# Side-chain swaps in a minibinder against OpuBA

This site on OpuBA, a choline transport ATP-binding protein from Pseudomonadota, poses a problem of mixed chemistry. Methionines and a phenylalanine lie among charged side chains and loops with exposed backbone, so a binder has to cover nonpolar surface without stranding the polar groups beside it.

Target sequence: MLTLENVDVILGKNGKLEKKILNKLNLNVKKGEFVVIIGENGAGKSTLLNVISGFVQIDSGKVMINKENVTHTSQRYRTQLVSKVMQDPKLGTMENMTLLENMAFAFKRGQTRGLTCFSNEYRIEIFKEKLKILNIGLEHRLQDLVKDLSGGQRQALSIIMAMLQKSDILLLDEITAALDPISTDFIMEQTHLIVKKQKLTCVMITHNMFHAIKYGDQLWVLKNGSLIKSYDKQEKTNMTAAKLSAEL

The starting design is a helical minibinder of 93 residues: GLKKIYKKLFKAEAESGDEFVAARKKYASQLSEDNKLALYGGAEFGYNIMQEDGIDEYDESLADSPSIIERILDKLEDYNLADEFEAALNDDN

Predicted structure:
Amino acid sequence: MLTLENVDVILGKNGKLEKKILNKLNLNVKKGEFVVIIGENGAGKSTLLNVISGFVQIDSGKVMINKENVTHTSQRYRTQLVSKVMQDPKLGTMENMTLLENMAFAFKRGQTRGLTCFSNEYRIEIFKEKLKILNIGLEHRLQDLVKDLSGGQRQALSIIMAMLQKSDILLLDEITAALDPISTDFIMEQTHLIVKKQKLTCVMITHNMFHAIKYGDQLWVLKNGSLIKSYDKQEKTNMTAAKLSAEL
Amino acid sequence: GLKKIYKKLFKAEAESGDEFVAARKKYASQLSEDNKLALYGGAEFGYNIMQEDGIDEYDESLADSPSIIERILDKLEDYNLADEFEAALNDDN
Repeated sequence: MLTLENVDVILGKNGKLEKKILNKLNLNVKKGEFVVIIGENGAGKSTLLNVISGFVQIDSGKVMINKENVTHTSQRYRTQLVSKVMQDPKLGTMENMTLLENMAFAFKRGQTRGLTCFSNEYRIEIFKEKLKILNIGLEHRLQDLVKDLSGGQRQALSIIMAMLQKSDILLLDEITAALDPISTDFIMEQTHLIVKKQKLTCVMITHNMFHAIKYGDQLWVLKNGSLIKSYDKQEKTNMTAAKLSAEL
Repeated sequence: GLKKIYKKLFKAEAESGDEFVAARKKYASQLSEDNKLALYGGAEFGYNIMQEDGIDEYDESLADSPSIIERILDKLEDYNLADEFEAALNDDN
């Protein structure tokens, strides 16, 4: 569960170009809920994700994750609670290393220092199990270099790597924006199936109105640093991309 | 020693992805699983930092740069591999 209470974020504080990017922002994401957020450029979407991940400190208000007040925690502490899949798969994977090595690297993320690792066989079994969720045969390619994957396959791997981390919240930052149309639809469907099957608490930002309507339990519209509208799953049934675009 | 392997891996990554693949195969039998992750990751992060800084050509001083090493360690901390990398830099072999 994620809660933001009266969150303000101000850029350029004490300067001529001071701007309130998030403005008394309130939101509550329930455990296991998949929330999709849309808004125009400059609405505060990236700042919101950076507040949740700890890259940005808030100026006022409160941030709660899994009933813990994390308002003033470090970014490093936040990585134990929050995982993020970035828009560019090149930022989420090491292309000249194998799938196995990339997954082993991700598996170590957020673990407590001083823990000796599990056996290689144990790690490989976990990795194969997670990759099987994608149903594209990546579990048979652990020794392949990531650079041999398509952009879509590489983004699918990035999503699985984010799940290897023990975390309370998964953030998806425009994960299809750099993909061709076929890969875009594939990645969103696989992401949806993973989030539903694993009952993940997930927050996704997207500019794709068709995906915003089709996926997620909630759809929120962010404008000028505030949530101005929300739609539940039933309300989305009557939505079109044209109607939704008019709300921006 | 392990520091020399890190430097060779960094140089190979800066030359090309194929050079990095060849270098990691060459040294794989000399490395524990955690040292593999730490040194391969360290070299990859070092190259990414080089590119972020706009440095077009590899120089041996880059791998010894305290600024680059500190930034590599900072990135590896998120993966619990900073201690392994730091120990490798201090290896007396």

All structures and binding effects here are model predictions, and experiments might show otherwise. Each variant is built on the template, meaning the best design so far.

## Variant 1: D74->Y

Binder D74, on helix 5, has no persistent contact with the target. For the D74->Y variant, predicted binding deteriorates sharply. No reliable bound arrangement emerges, and the old contacts do not explain why. The starting design remains the template.

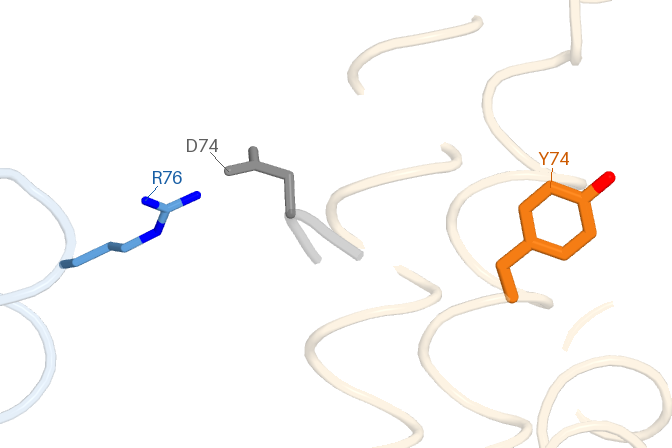
D74->Y overlaid on the template's pose near target R76, with the old side chain gray, the new one orange and target residues blue. Throughout, dashed lines are the polar contacts of just the one model drawn; the text follows the consensus of the predictions, so the two can differ.

## Variant 2: G41->I, D78->Y and Y79->W

Binder G41, on helix 3, grazes target M94, M97 and F105. On helix 5, D78 shares a backbone hydrogen bond with target G110, and Y79 rests against target F105 and R109. The computed binding outlook for this trio is strongly negative.

The binder can no longer be placed with confidence. All three swaps add bulk, so crowding is plausible, but none can be singled out. None is kept.

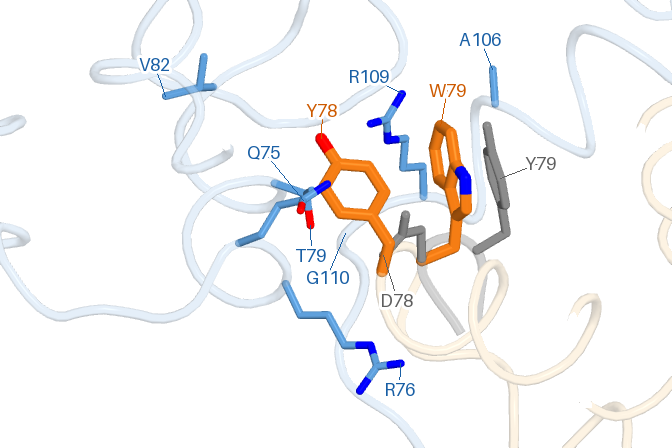
Y79->W and D78->Y overlaid on the template's pose near target R76, R109 and G110.

## Variant 3: E77->Y

Binder E77, on helix 5, lies against target R76 and forms a salt bridge with target R113. If the binder is given E77->Y, it is predicted to bind far worse.

The resulting pose is too uncertain to assign contacts. A bulky, neutral ring may be a poor substitute for a carboxylate beside these arginines. E77 stays.

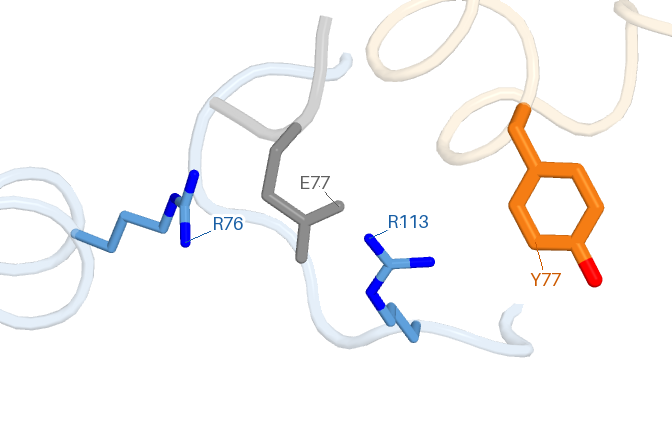
E77->Y overlaid on the template's pose beside target R76 and R113.

## Variant 4: E44->W

Binder E44, on helix 3, leans on target M94. With E44->W, predicted binding improves greatly.

The tryptophan spreads across target M94, E95, N96 and M97, and binder F45 gains contact with target M94. The broad indole probably covers this methionine-bearing loop better than a carboxylate can, and removing a negative charge near target E95 may also help. W44 enters the template.

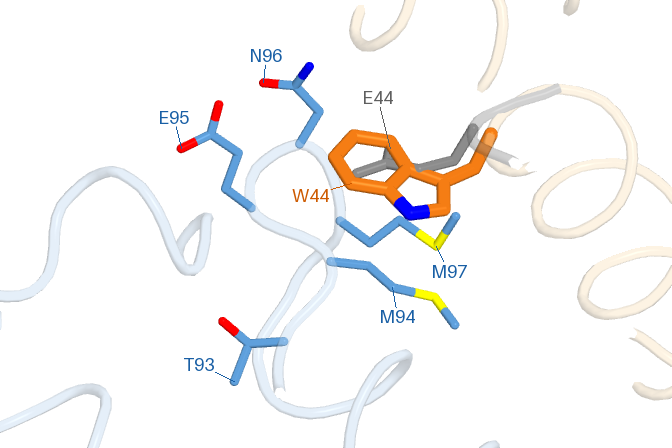
E44->W beside the target loop from T93 to M97.

## Variant 5: L37->K

Binder L37, on helix 3, nestles against target A104 and F105. For the L37->K variant, modelled binding deteriorates severely.

No dependable pose is found. The likely cost is placing a charge on a nonpolar patch, close to the target's positive K108 and R123. The template keeps L37.

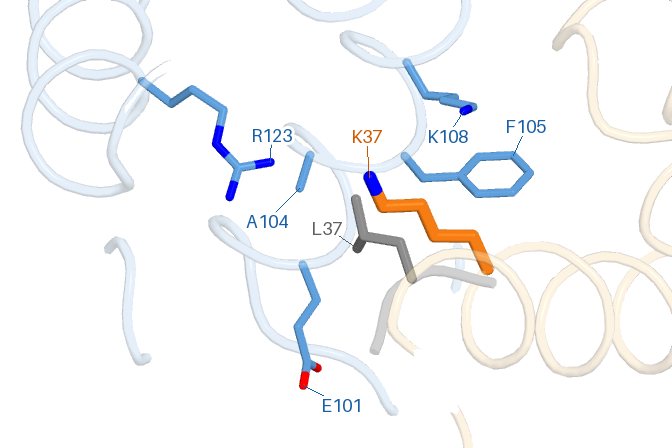
L37->K among target E101, A104, F105, K108 and R123.

## Variant 6: D78->N

In the current template, D78 on helix 5 forms a salt bridge with target R109 as well as its backbone hydrogen bond with target G110. The predicted binding outlook for D78->N is negative.

Asparagine only brushes target Q75, R76, T79, R109 and G110. Since it is nearly the same size as aspartate, the lost charge is the probable cause in these arginine-rich surroundings. D78 is retained.

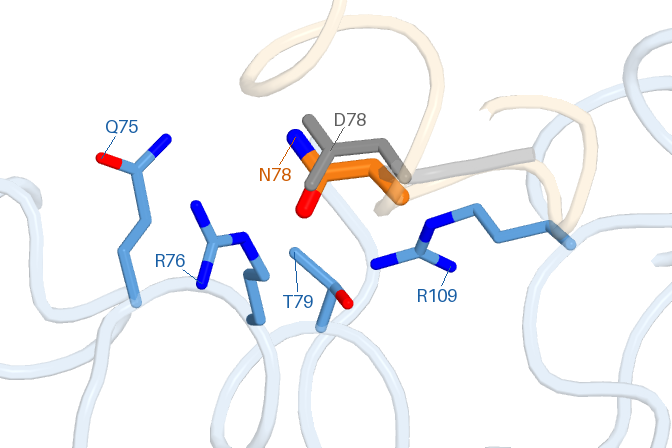
D78->N with target Q75, R76, T79 and R109.

## Variant 7: R24->V, E77->D and L81->E

Binder R24, on helix 2, pairs with the charge of target E101. E77, on helix 5, meets target R76 through packing, a salt bridge and a backbone hydrogen bond. L81, on helix 6, sits against target F105 and K108. Given these three swaps, the binder is expected to bind much worse.

Its position on the target becomes uncertain. Losing the charge at 24 or introducing one at 81 could each be responsible, but this variant cannot separate the effects. The template is unchanged.

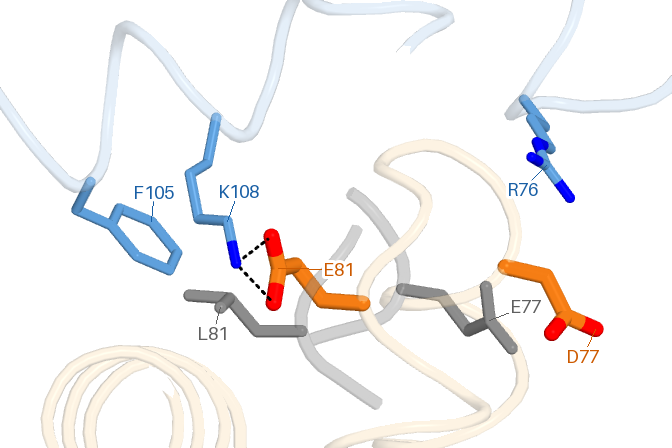
L81->E and E77->D with target R76, F105 and K108.

## Variant 8: R24->K

Here the only swap is at binder R24, the helix 2 partner of target E101. With R24->K, binding is expected to improve.

Lysine keeps the salt bridge, packs against target E101 and donates a hydrogen bond to the backbone of target N96. The smaller cation may fit better between these partners. Elsewhere, binder D78 loses its backbone bond to target G110, and binder D83 its salt bridge to target R113. K24 joins W44 in the template.

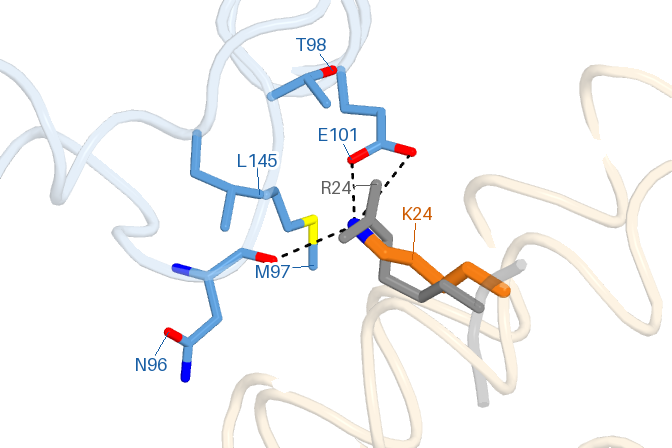
R24->K with target N96, M97, T98, E101 and L145.

## Variant 9: D34->S, L37->K and D78->N

On binder helix 3, D34 forms a salt bridge with target K108, and L37 contacts target A104 and F105. D78, on helix 5, now pairs with target R76. For this triple variant, computed binding deteriorates steeply.

The complex cannot be modelled confidently. L37->K and D78->N are each unfavorable alone and may suffice to explain the result, leaving the effect of D34->S unknown. All three are dropped.

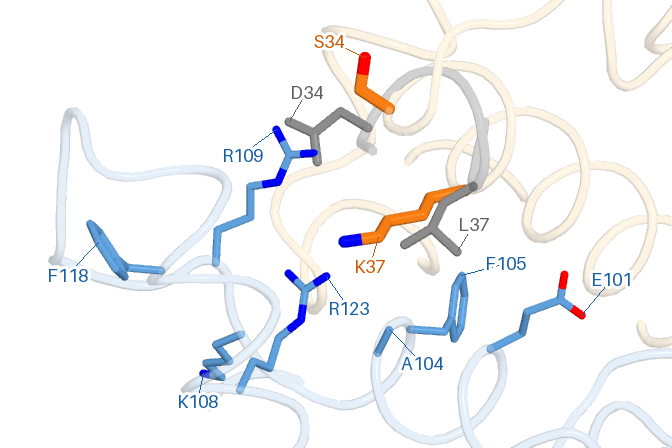
L37->K and D34->S near target A104, F105, K108 and R123.

## Variant 10: F20->Y, G41->Y and D74->Q

Binder F20, on helix 2, lies over target N96 and M97. G41, on helix 3, skims target M97 and F105, while D74, on helix 5, just reaches target R76. The modelled binding outlook for this set is very negative.

There is no trustworthy pose to inspect. Both variants that enlarge G41 fare badly, which suggests limited room there, although neither tests that position alone. The template stands.

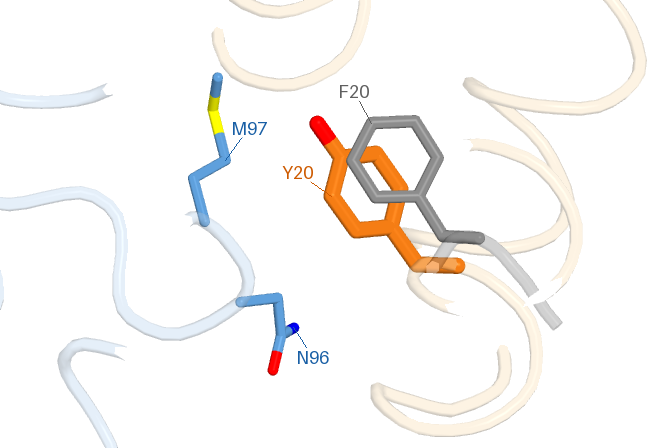
F20->Y beside target N96 and M97.

## Variant 11: E13->R, E33->D and N48->E

Binder E13, on helix 1, hydrogen-bonds to target N96. E33 and N48, on helix 3, make no lasting target contact in this template. If the binder is given all three swaps, it is predicted to bind better.

D33 settles against target N120, R13 only grazes target N96, and E48 has no steady partner. Binder V21 gains contact with target N96, and the links from binder D78 to target G110 and binder D83 to target R113 return. The binder may be seated better overall, but no single swap can take the credit. All three enter the template.

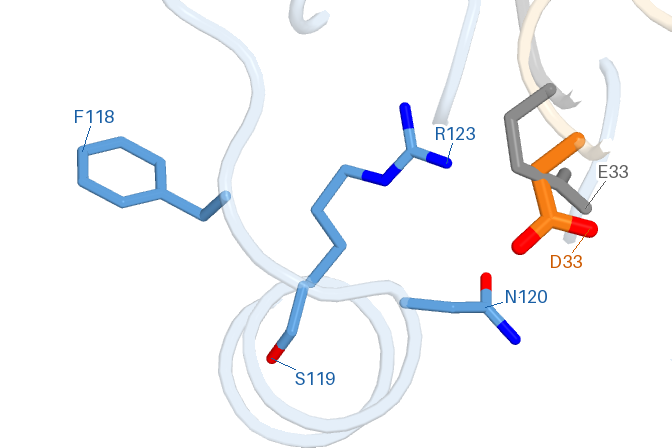
E33->D with target F118, S119, N120 and R123.

## Variant 12: K24->Y

Binder K24, on helix 2, links the target's N96 backbone and E101 carboxylate. With K24->Y, modelled binding weakens greatly.

Tyrosine still touches target E101 and hydrogen-bonds to it, but the salt bridge and backbone bond are gone. A neutral hydroxyl apparently cannot replace the positive charge that lysine or arginine supplies. K24 stays.

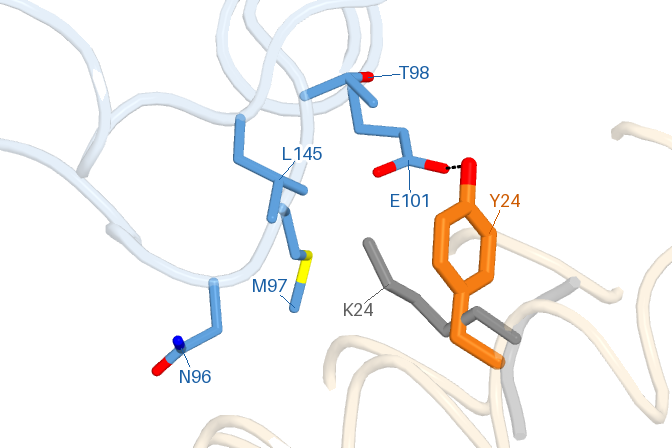
K24->Y with target N96, M97, T98, E101 and L145.

## Variant 13: G17->H

Binder G17, on helix 2, makes only glancing contact with target N96. For the G17->H variant, binding is expected to deteriorate.

Histidine adds packing and hydrogen bonds with target E95 and N96, and binder F20 gains contact with target N96. Meanwhile, binder D83 loses its salt bridge to target R113. The added bulk may shift the binder, though the contacts do not clearly explain the decline. The template keeps G17.

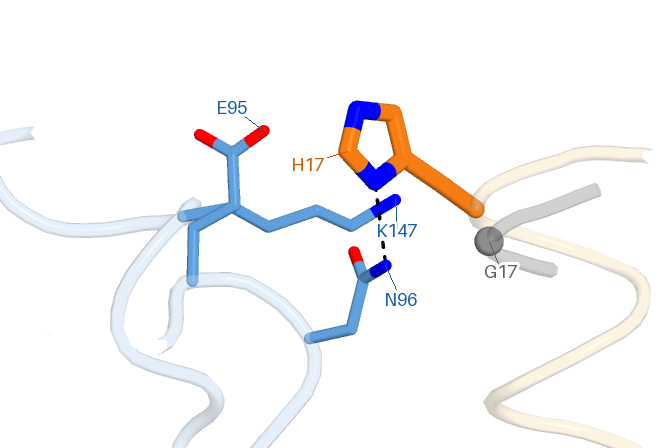
G17->H with target E95, N96 and K147.

## Variant 14: E77->D

In this template, E77 on helix 5 simply rests against target R76. The computed binding outlook for E77->D is roughly neutral.

Aspartate keeps that contact and adds a salt bridge to the same arginine, with no clear net gain. Either acid seems acceptable here, which points to the other swaps as the trouble in variant 7. E77 remains.

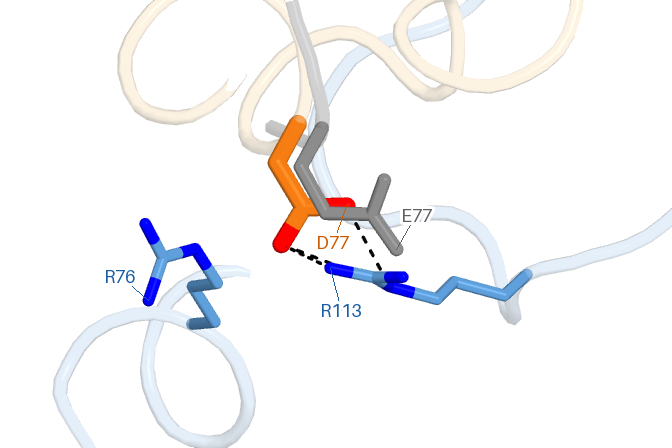
E77->D beside target R76 and R113.

## Variant 15: Y79->Q

Binder Y79, on helix 5, lies against target F105 and R109. If the binder is given Y79->Q, it is predicted to bind worse.

Glutamine reaches target F105 but loses R109, and binder D78 gives up its backbone bond to target G110. The flat ring probably spans both partners and helps hold the neighboring backbone in place. Y79 is retained.

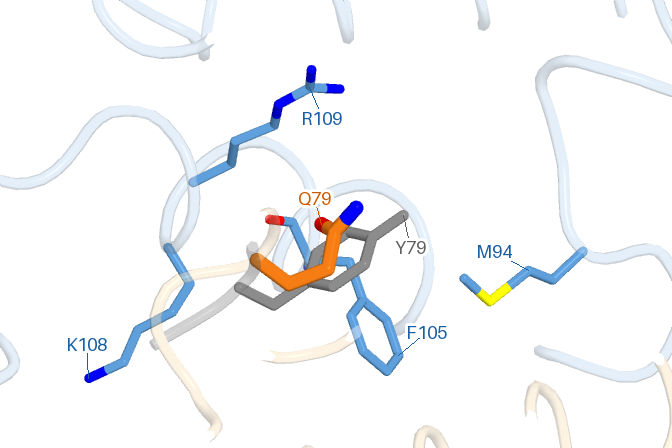
Y79->Q with target M94, F105, K108 and R109.

## The final design

The best design is variant 11, which carries E13->R, R24->K, E33->D, E44->W and N48->E. Its interface is modelled with confidence, and its predicted binding is far better than that of the start.

Final sequence: GLKKIYKKLFKARAESGDEFVAAKKKYASQLSDDNKLALYGGAWFGYEIMQEDGIDEYDESLADSPSIIERILDKLEDYNLADEFEAALNDDN

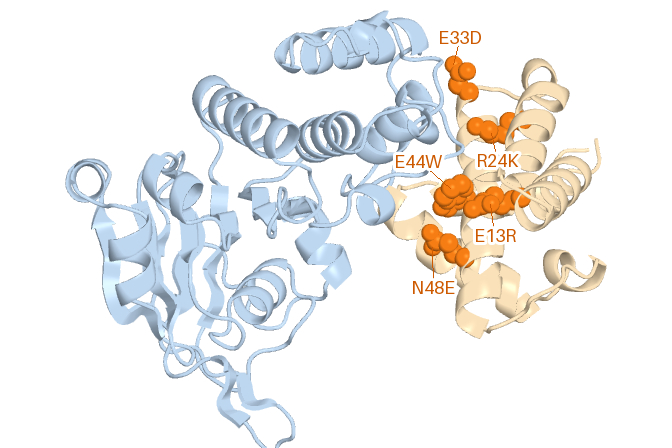
The final complex, with the target pale blue, the binder pale orange and the side chains that differ from the start as orange spheres.

## What this target wants

The predictions favor a nonpolar center. Tryptophan at binder position 44 covers the target's M94 to M97 loop, supported by binder F20, Y40 and F45. Binder L37, Y79 and L81 gather around target F105, with leucine preferred to lysine at 37 and tyrosine to glutamine at 79.

Around that center, they favor complementary charges. Binder position 24 does best with a cation facing target E101, lysine more than arginine. Acids suit binder positions 77 and 78 beside the target's arginines. Binder D18 and D83 pair with target K147 and R113, and binder N80 hydrogen-bonds to the target backbone, though no swap tests these three. Binder R13, D33 and E48 are supported only as a group.

The predictions argue against a positive charge at binder position 37, neutral replacements at 24, 77 or 78, and large rings at 17 or 74. Added bulk at 41 is also suspect, though it appears only alongside other swaps.